# Designing an antibody Fv against a bacterial DUF2528 protein

The surface our antibody covers is a largely hydrophobic helix face and the end of the strand leading into it. It belongs to a bacterial DUF2528 domain-containing protein.

Target sequence: MKKTFVVRTQYDGEDYRSVEEISFYDENGDEKVDLEVTALCLDISTCADQGVDTWTYLKYKIQARLQKAGIAYEDIEFEDRE

Starting heavy and light variable domains: VH: QVQLKESGPGLVAPSQSLSITCTVSGFSLTSNGINWVRQPPGKGLEWLGMIYIDGSTRYNSALKSRLSISKDNSKSQVFLKMNSLHTDDTARYYCARPKENSLDYWGQGTTLTVSS VL: DIQMTQSPASLSASVGETVTITCRASGNISNNVAWYQQKQGKSPQLLVYYASDLADGVPSRFSGSGSGTQYSLKINSLQPEDFGSYYCQHFSVYAYTFGGGTKLEIK

Backbone model:
Amino acid sequence: MKKTFVVRTQYDGEDYRSVEEISFYDENGDEKVDLEVTALCLDISTCADQGVDTWTYLKYKIQARLQKAGIAYEDIEFEDRE
Amino acid sequence: QVQLKESGPGLVAPSQSLSITCTVSGFSLTSNGINWVRQPPGKGLEWLGMIYIDGSTRYNSALKSRLSISKDNSKSQVFLKMNSLHTDDTARYYCARPKENSLDYWGQGTTLTVSS
Amino acid sequence: DIQMTQSPASLSASVGETVTITCRASGNISNNVAWYQQKQGKSPQLLVYYASDLADGVPSRFSGSGSGTQYSLKINSLQPEDFGSYYCQHFSVYAYTFGGGTKLEIK
């Protein structure tokens, strides 16, 4: 069963936002941390001067990491998206 | 069917290095990471470190300077190395498989004695 | 780093009694906690994960509870086979951290 990954980010100041934790909902609807996917993406960040929307950029980078690692997923959502 | 088995030297002198191998079966190291845990005689469990699927590692901060974890996916083996041994490193050493934020399968452990 | 303070360190109880073991985290751990039983001379065995989910094959007299920084393992109607040591454990992407353990002795 493919997971929908829920991404929590942190704001680092100076217009940086970085991945802090990646979780998913299990079959009972409970949110659980995926430690492997979190470790894979923990260094991903972006700043406001990237020329694209922050969430679009972060989603793209996470998708690329997951695809390179051969990790299947249904969707990527951001917990702290407005 | 999931099994983990530790093998190591048993007895080592102080200041020498430790190398312990965890051999796994029933799952692939390309789909699961491995944690290392030790237990001194009569004492509690102490987490040592872990290796993730992608080969990245994390270590107990108090031991980080002395620890190294690596793996060989094709041999289904994970290696724990610890340098500069002292008698306080005498313990039973376990490898364990993480699943759903817990360690669901443990090896039987192997005993290391550090003695002159 | 998160620290786990487990209490009590040892506990004596009679068969049929109910006991509770507690772990306190130094910060909010969002239910990322597991409980293990270790019988003398054996490897640890998972009892509870995600604070309150029972592992397969674990008797229903075991239960986990808690939130935030405080978590508990409860054993109802103690049986002779429940003798041993119990550990809580927090996990994160950076580290796993065990509590100091509780030795349960049956009177």

Numbering is sequential along each chain. On the target, Lys32 and Val33 lie in the strand, and Leu35, Glu36, Thr38, Ala39, Leu40 and Leu42 lie in the helix. The heavy chain grips Glu36 through backbone hydrogen bonds from Gly33 and Ile53, while light Asp53 forms a salt bridge with target Lys32.

Every structure and every change in binding here is computed, not measured. Each candidate carries one mutation on the template, the best design so far.

## 1. Heavy Y52M

Heavy Tyr52, in CDR-H2, rests against target Leu35, Glu36 and Ala39. With the template as the point of comparison, the predicted binding outcome for Y52M is a large loss.

The complex can no longer be modelled with confidence, so there are no new contacts to interpret. A flexible methionine probably cannot replace a broad ring lying against the helix.

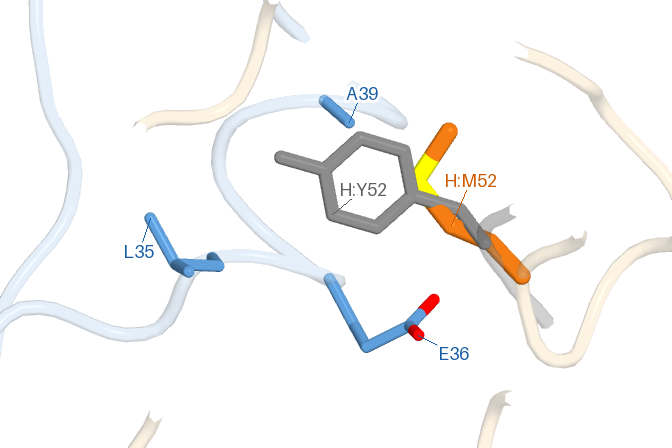
Heavy Y52M beside target Leu35, Glu36 and Ala39, with the old side chain gray, the new one orange and target residues blue. These views use one predicted model apiece and draw its polar contacts as dashes; the text goes by what most predictions agree on, which may be fewer bonds.

## 2. Heavy P98F

Heavy Pro98, in CDR-H3, makes no lasting contact with the target. Relative to the template, P98F is predicted to strengthen the association, and we carry it forward.

Phe98 settles against target Leu35, while heavy Tyr52 and light Tyr96 lose touch with that leucine. One large hydrophobic ring likely covers it better than the two tyrosines did.

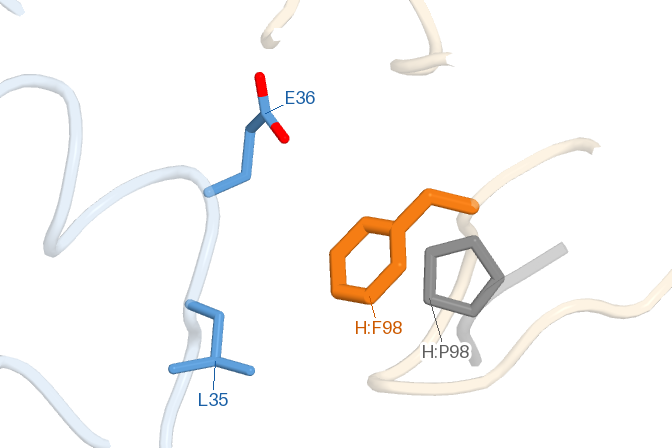
Heavy P98F with target Leu35 and Glu36.

## 3. Light S30R

Light Ser30, in CDR-L1, has no regular partner on the target. As a variant of the template, S30R is a stronger predicted binder, and it becomes the new template.

Arg30 reaches target Glu21 and Glu31 and forms salt bridges with both. It also approaches the positive target Arg8, but attraction to the acidic patch apparently outweighs that repulsion.

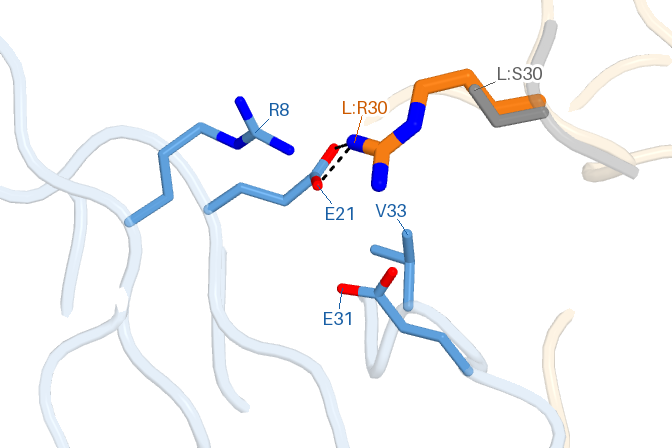
Light S30R with target Arg8, Glu21, Glu31 and Val33.

## 4. Light Y50L

In the current template, light Tyr50 of CDR-L2 lies against target Lys32 and hydrogen-bonds to the backbone of target Val33. The computed binding outcome for Y50L is a large loss against the template.

No reliable bound arrangement emerges. Leucine has neither the flat ring nor the hydroxyl, and either absence could matter.

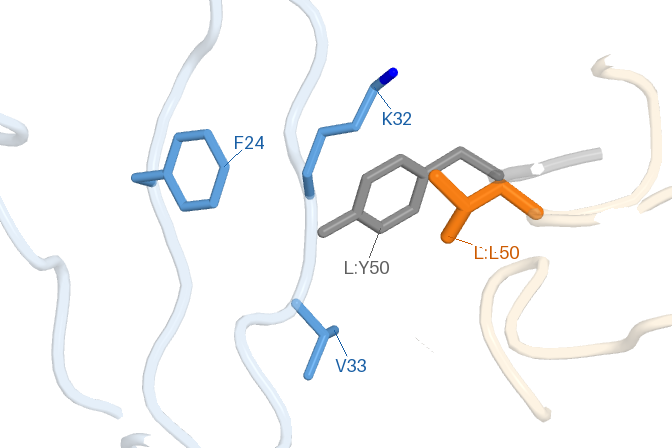
Light Y50L with target Phe24, Lys32 and Val33.

## 5. Light A51G

Light Ala51, the next residue in CDR-L2, does not engage the target. Relative to the template, A51G leaves the predicted association essentially unaltered, so the template stays.

Glycine makes no contact either. The missing methyl group seems to contribute little to this interface.

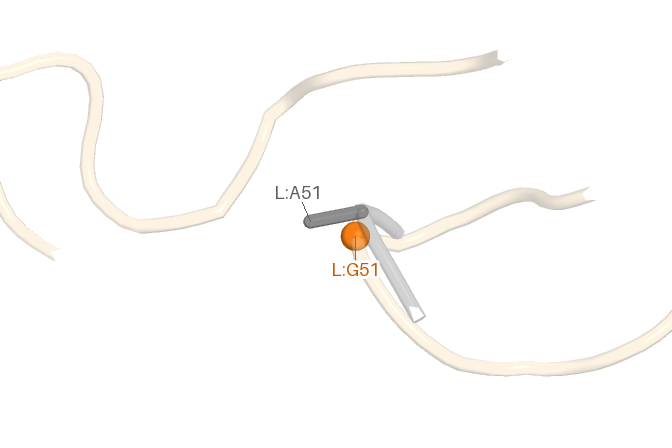
Light A51G, with no target residue near enough to draw.

## 6. Heavy E100N

Heavy Glu100 sits in CDR-H3 without a steady target contact. E100N is predicted to bind about as effectively as the template and is not kept.

Asn100 also finds no partner, which may be why removing the charge matters little. Light Phe91 loses a contact with target Leu35, at no evident cost.

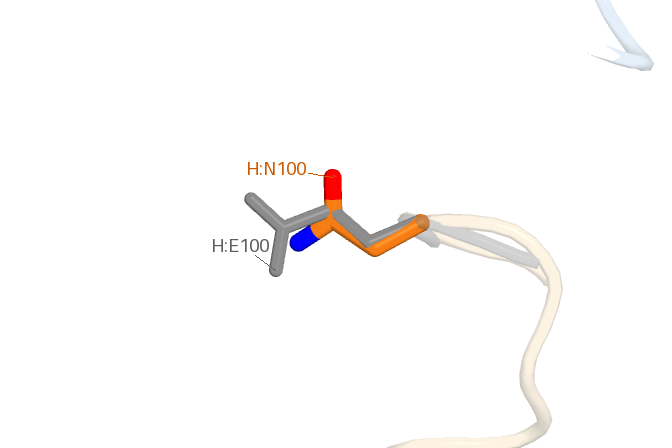
Heavy E100N, with no target residue near enough to draw.

## 7. Light Y50N

Y50N puts a small polar amide in place of light Tyr50, the partner of target Lys32 and the Val33 backbone. Compared with the template, the modelled outcome is a large loss of binding.

Asn50 still lies against Lys32, but the hydrogen bond to Val33 is gone. Asparagine can form hydrogen bonds, yet it is probably too short to make this one.

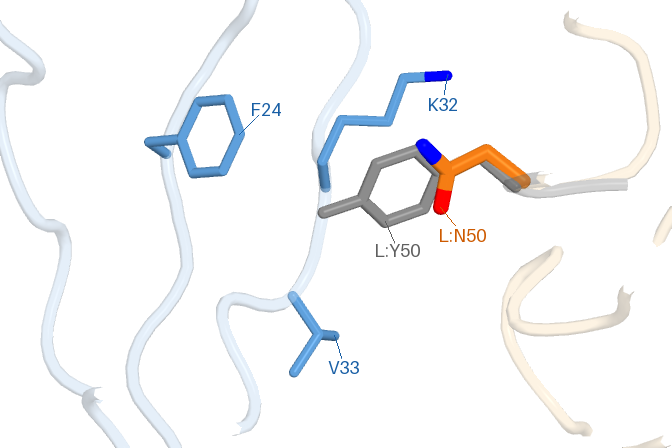
Light Y50N with target Phe24, Lys32 and Val33.

## 8. Light Y50G

Y50G removes the light Tyr50 side chain that spans target Lys32 and Val33. Relative to the template, it is predicted to weaken the association greatly.

Gly50 only grazes Lys32 and makes no bond to Val33. Any added loop flexibility seems a poor exchange for those contacts.

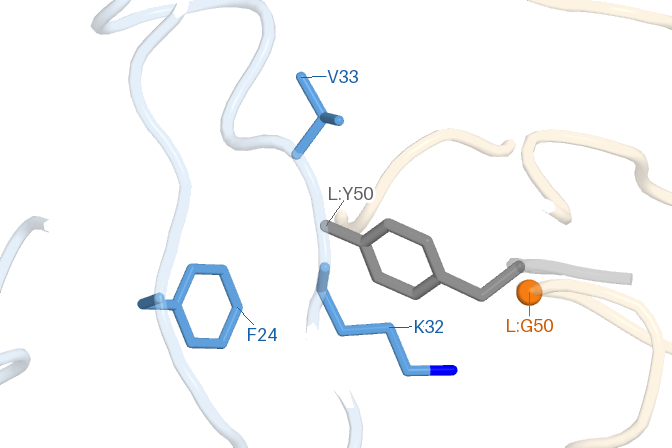
Light Y50G with target Phe24, Lys32 and Val33.

## 9. Light R30K

Light Arg30 pairs with target Glu21 and Glu31, close to target Arg8. As a variant of the template, R30K is an about equally effective binder by prediction, and arginine stays.

Lys30 keeps the Glu21 salt bridge and remains near Arg8, but loses Glu31. This suggests that a long, positive side chain matters more than the second bridge.

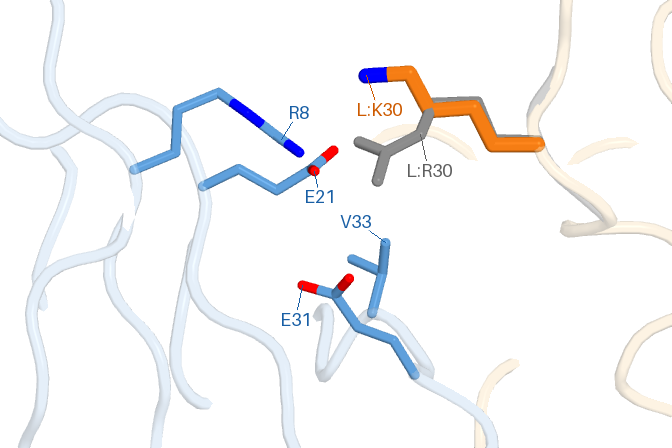
Light R30K with target Arg8, Glu21, Glu31 and Val33.

## 10. Heavy Y52Q

Heavy Tyr52 now rests on target Glu36 and Ala39. Against the template, the predicted binding outcome for Y52Q is a loss.

Gln52 merely brushes target Glu36, Ala39 and Leu40, and a new contact between heavy Ile53 and Leu40 does not compensate. As with methionine, a narrow, flexible side chain appears to cover the helix less well than the ring.

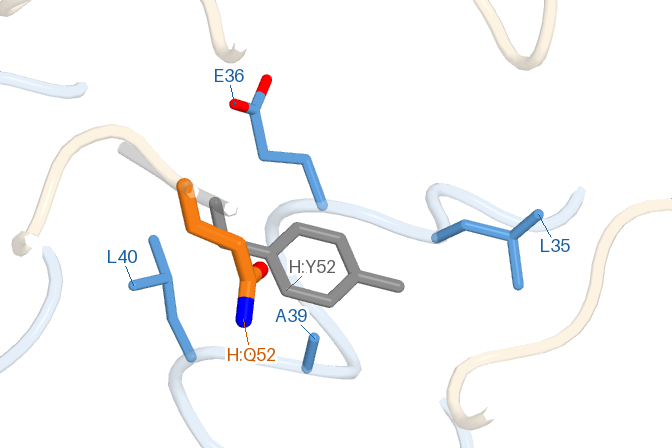
Heavy Y52Q with target Leu35, Glu36, Ala39 and Leu40.

## 11. Light Y94F

Light Tyr94, in CDR-L3, leans on target Leu42. Relative to the template, Y94F does not appreciably alter the computed association, so we keep tyrosine.

Phe94 leans on the same leucine. The ring presumably supplies this hydrophobic contact, with little help from the hydroxyl.

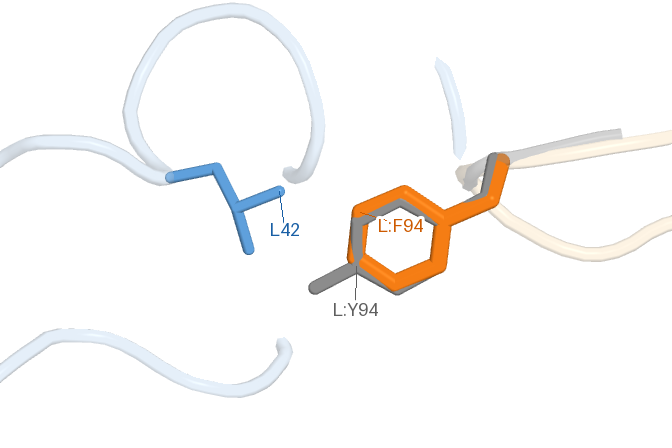
Light Y94F with target Leu42.

## 12. Light Y50V

Y50V places a short, branched side chain where light Tyr50 meets target Lys32 and the Val33 backbone. This candidate is expected to be a much weaker binder than the template.

Val50 touches Lys32 but cannot make the hydrogen bond, and light Val93 loses contact with target Ala39. Hydrophobic contact with the lysine alone seems insufficient.

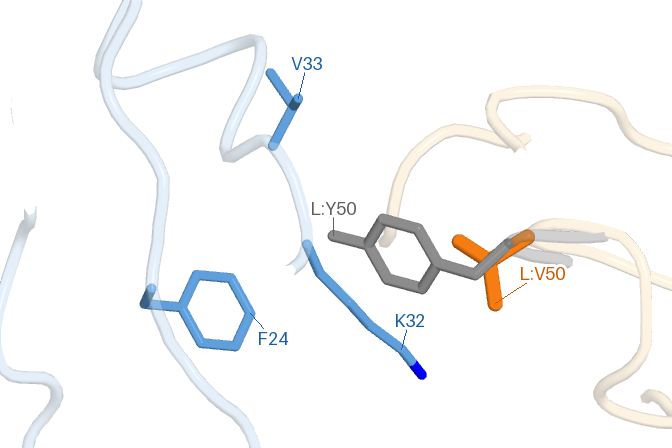
Light Y50V with target Phe24, Lys32 and Val33.

## 13. Heavy D54G

Heavy Asp54, in CDR-H2, sits against target Leu40. With the template as the reference, the predicted binding outcome for D54G is a gain, and we adopt it.

Gly54 hardly reaches Leu40, and light Phe91 loses contact with target Leu35, so added contacts do not explain the gain. A carboxylate may have been costly beside a hydrophobic leucine, or glycine may let the loop relax.

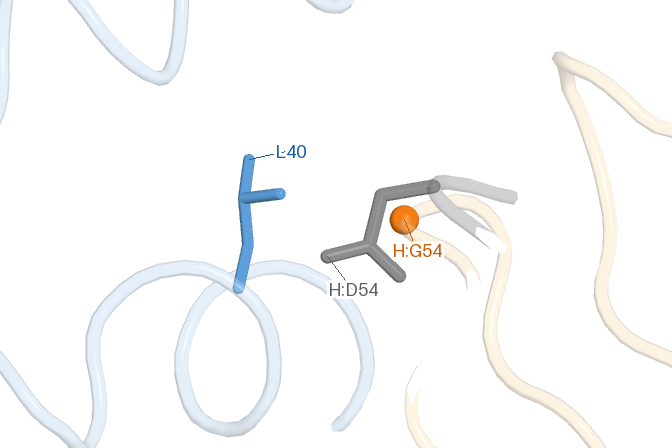
Heavy D54G with target Leu40.

## 14. Light Y50D

Y50D offers a negative charge in place of light Tyr50, which contacts target Lys32 and the Val33 backbone. Relative to the template, it greatly weakens the predicted association.

Asp50 both touches Lys32 and forms a salt bridge with it, and light Phe91 regains target Leu35. The Val33 hydrogen bond is missing, however. Even a complementary charge apparently cannot replace tyrosine's ring and reach.

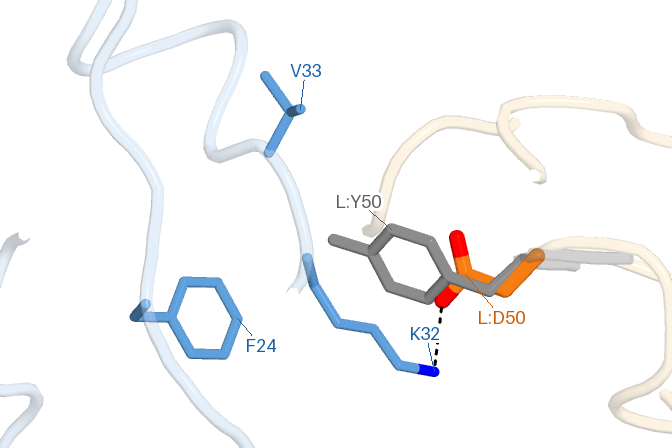
Light Y50D with target Phe24, Lys32 and Val33.

## 15. Light Y96S

Light Tyr96, in CDR-L3, began against target Leu35 but has no steady target contact in the template. As a variant of that template, Y96S is a stronger binder in the prediction, and we carry it forward.

Ser96 makes no contact itself. Instead, heavy Asn101 gains a hydrogen bond to the target Leu35 backbone, light Phe91 meets Leu35, and light Arg30 recovers its bridge to target Glu31, which had lapsed. Heavy Phe98 gives up a contact with target Glu36. Removing a bulky ring plausibly lets the surrounding loops seat better.

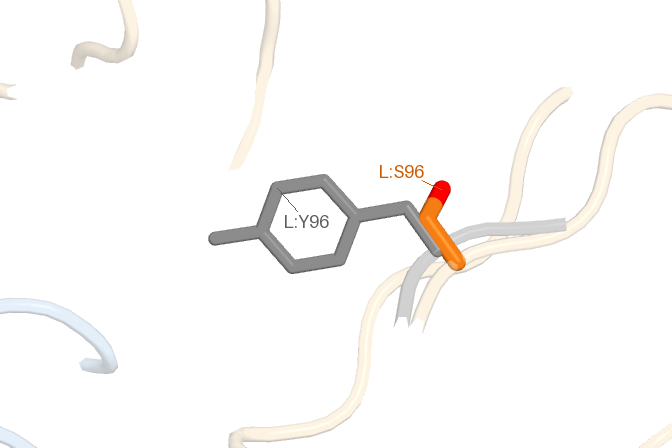
Light Y96S, with no target residue near enough to draw.

## 16. Heavy N32H

Heavy Asn32, in CDR-H1, only skims target Glu36. The computed binding outcome for N32H, compared with the template, is a wash, and the template stands.

His32 skims Glu36 just as lightly, so neither side chain seems to contribute much.

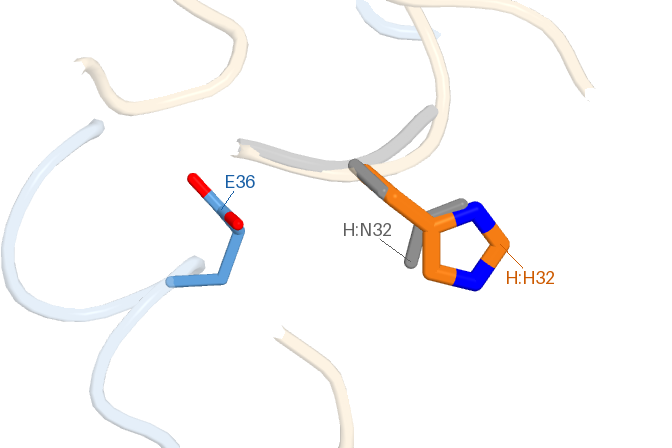
Heavy N32H with target Glu36.

## The final design

The best design is candidate 15, which combines heavy P98F and D54G with light S30R and Y96S. It is predicted to bind far better than the starting antibody, with a confidently modelled interface.

Final sequences: VH: QVQLKESGPGLVAPSQSLSITCTVSGFSLTSNGINWVRQPPGKGLEWLGMIYIGGSTRYNSALKSRLSISKDNSKSQVFLKMNSLHTDDTARYYCARFKENSLDYWGQGTTLTVSS VL: DIQMTQSPASLSASVGETVTITCRASGNIRNNVAWYQQKQGKSPQLLVYYASDLADGVPSRFSGSGSGTQYSLKINSLQPEDFGSYYCQHFSVYASTFGGGTKLEIK

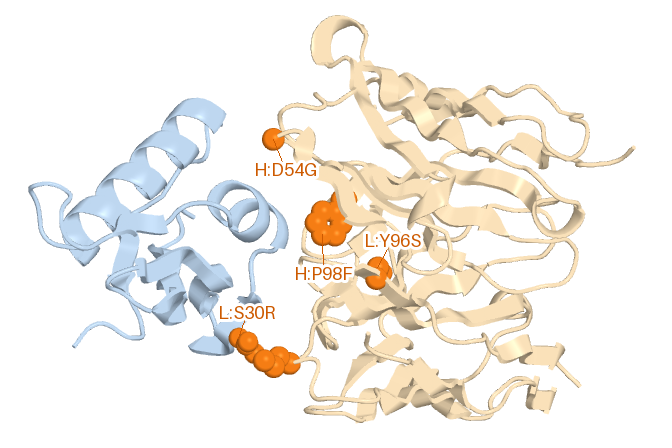
The final complex, with the target pale blue, the binder pale orange and side chains that differ from the start shown as orange spheres.

## What this target wants from a binder

Along the target helix, the predictions favor aromatic cover: tyrosine at heavy 52 over Glu36 and Ala39, phenylalanine at heavy 98 against Leu35, and either ring at light 94 against Leu42. Light Phe91 and Val93 add hydrophobic contact. Hydrogen bonds from the heavy Gly33 and Ile53 backbones to target Glu36, and from heavy Asn101 to the target backbone, complete the grip.

On the target strands, they favor tyrosine at light 50, lying on Lys32 and reaching the Val33 backbone, with light Asp53 pairing with that lysine. Arginine or lysine at light 30 suits the acidic patch around target Glu21.

The predictions argue against trading light Tyr50 or heavy Tyr52 for smaller, nonaromatic residues, even when a salt bridge results. They also prefer glycine to aspartate at heavy 54, beside target Leu40, and serine to tyrosine at light 96, where bulk seems to hinder its neighbours.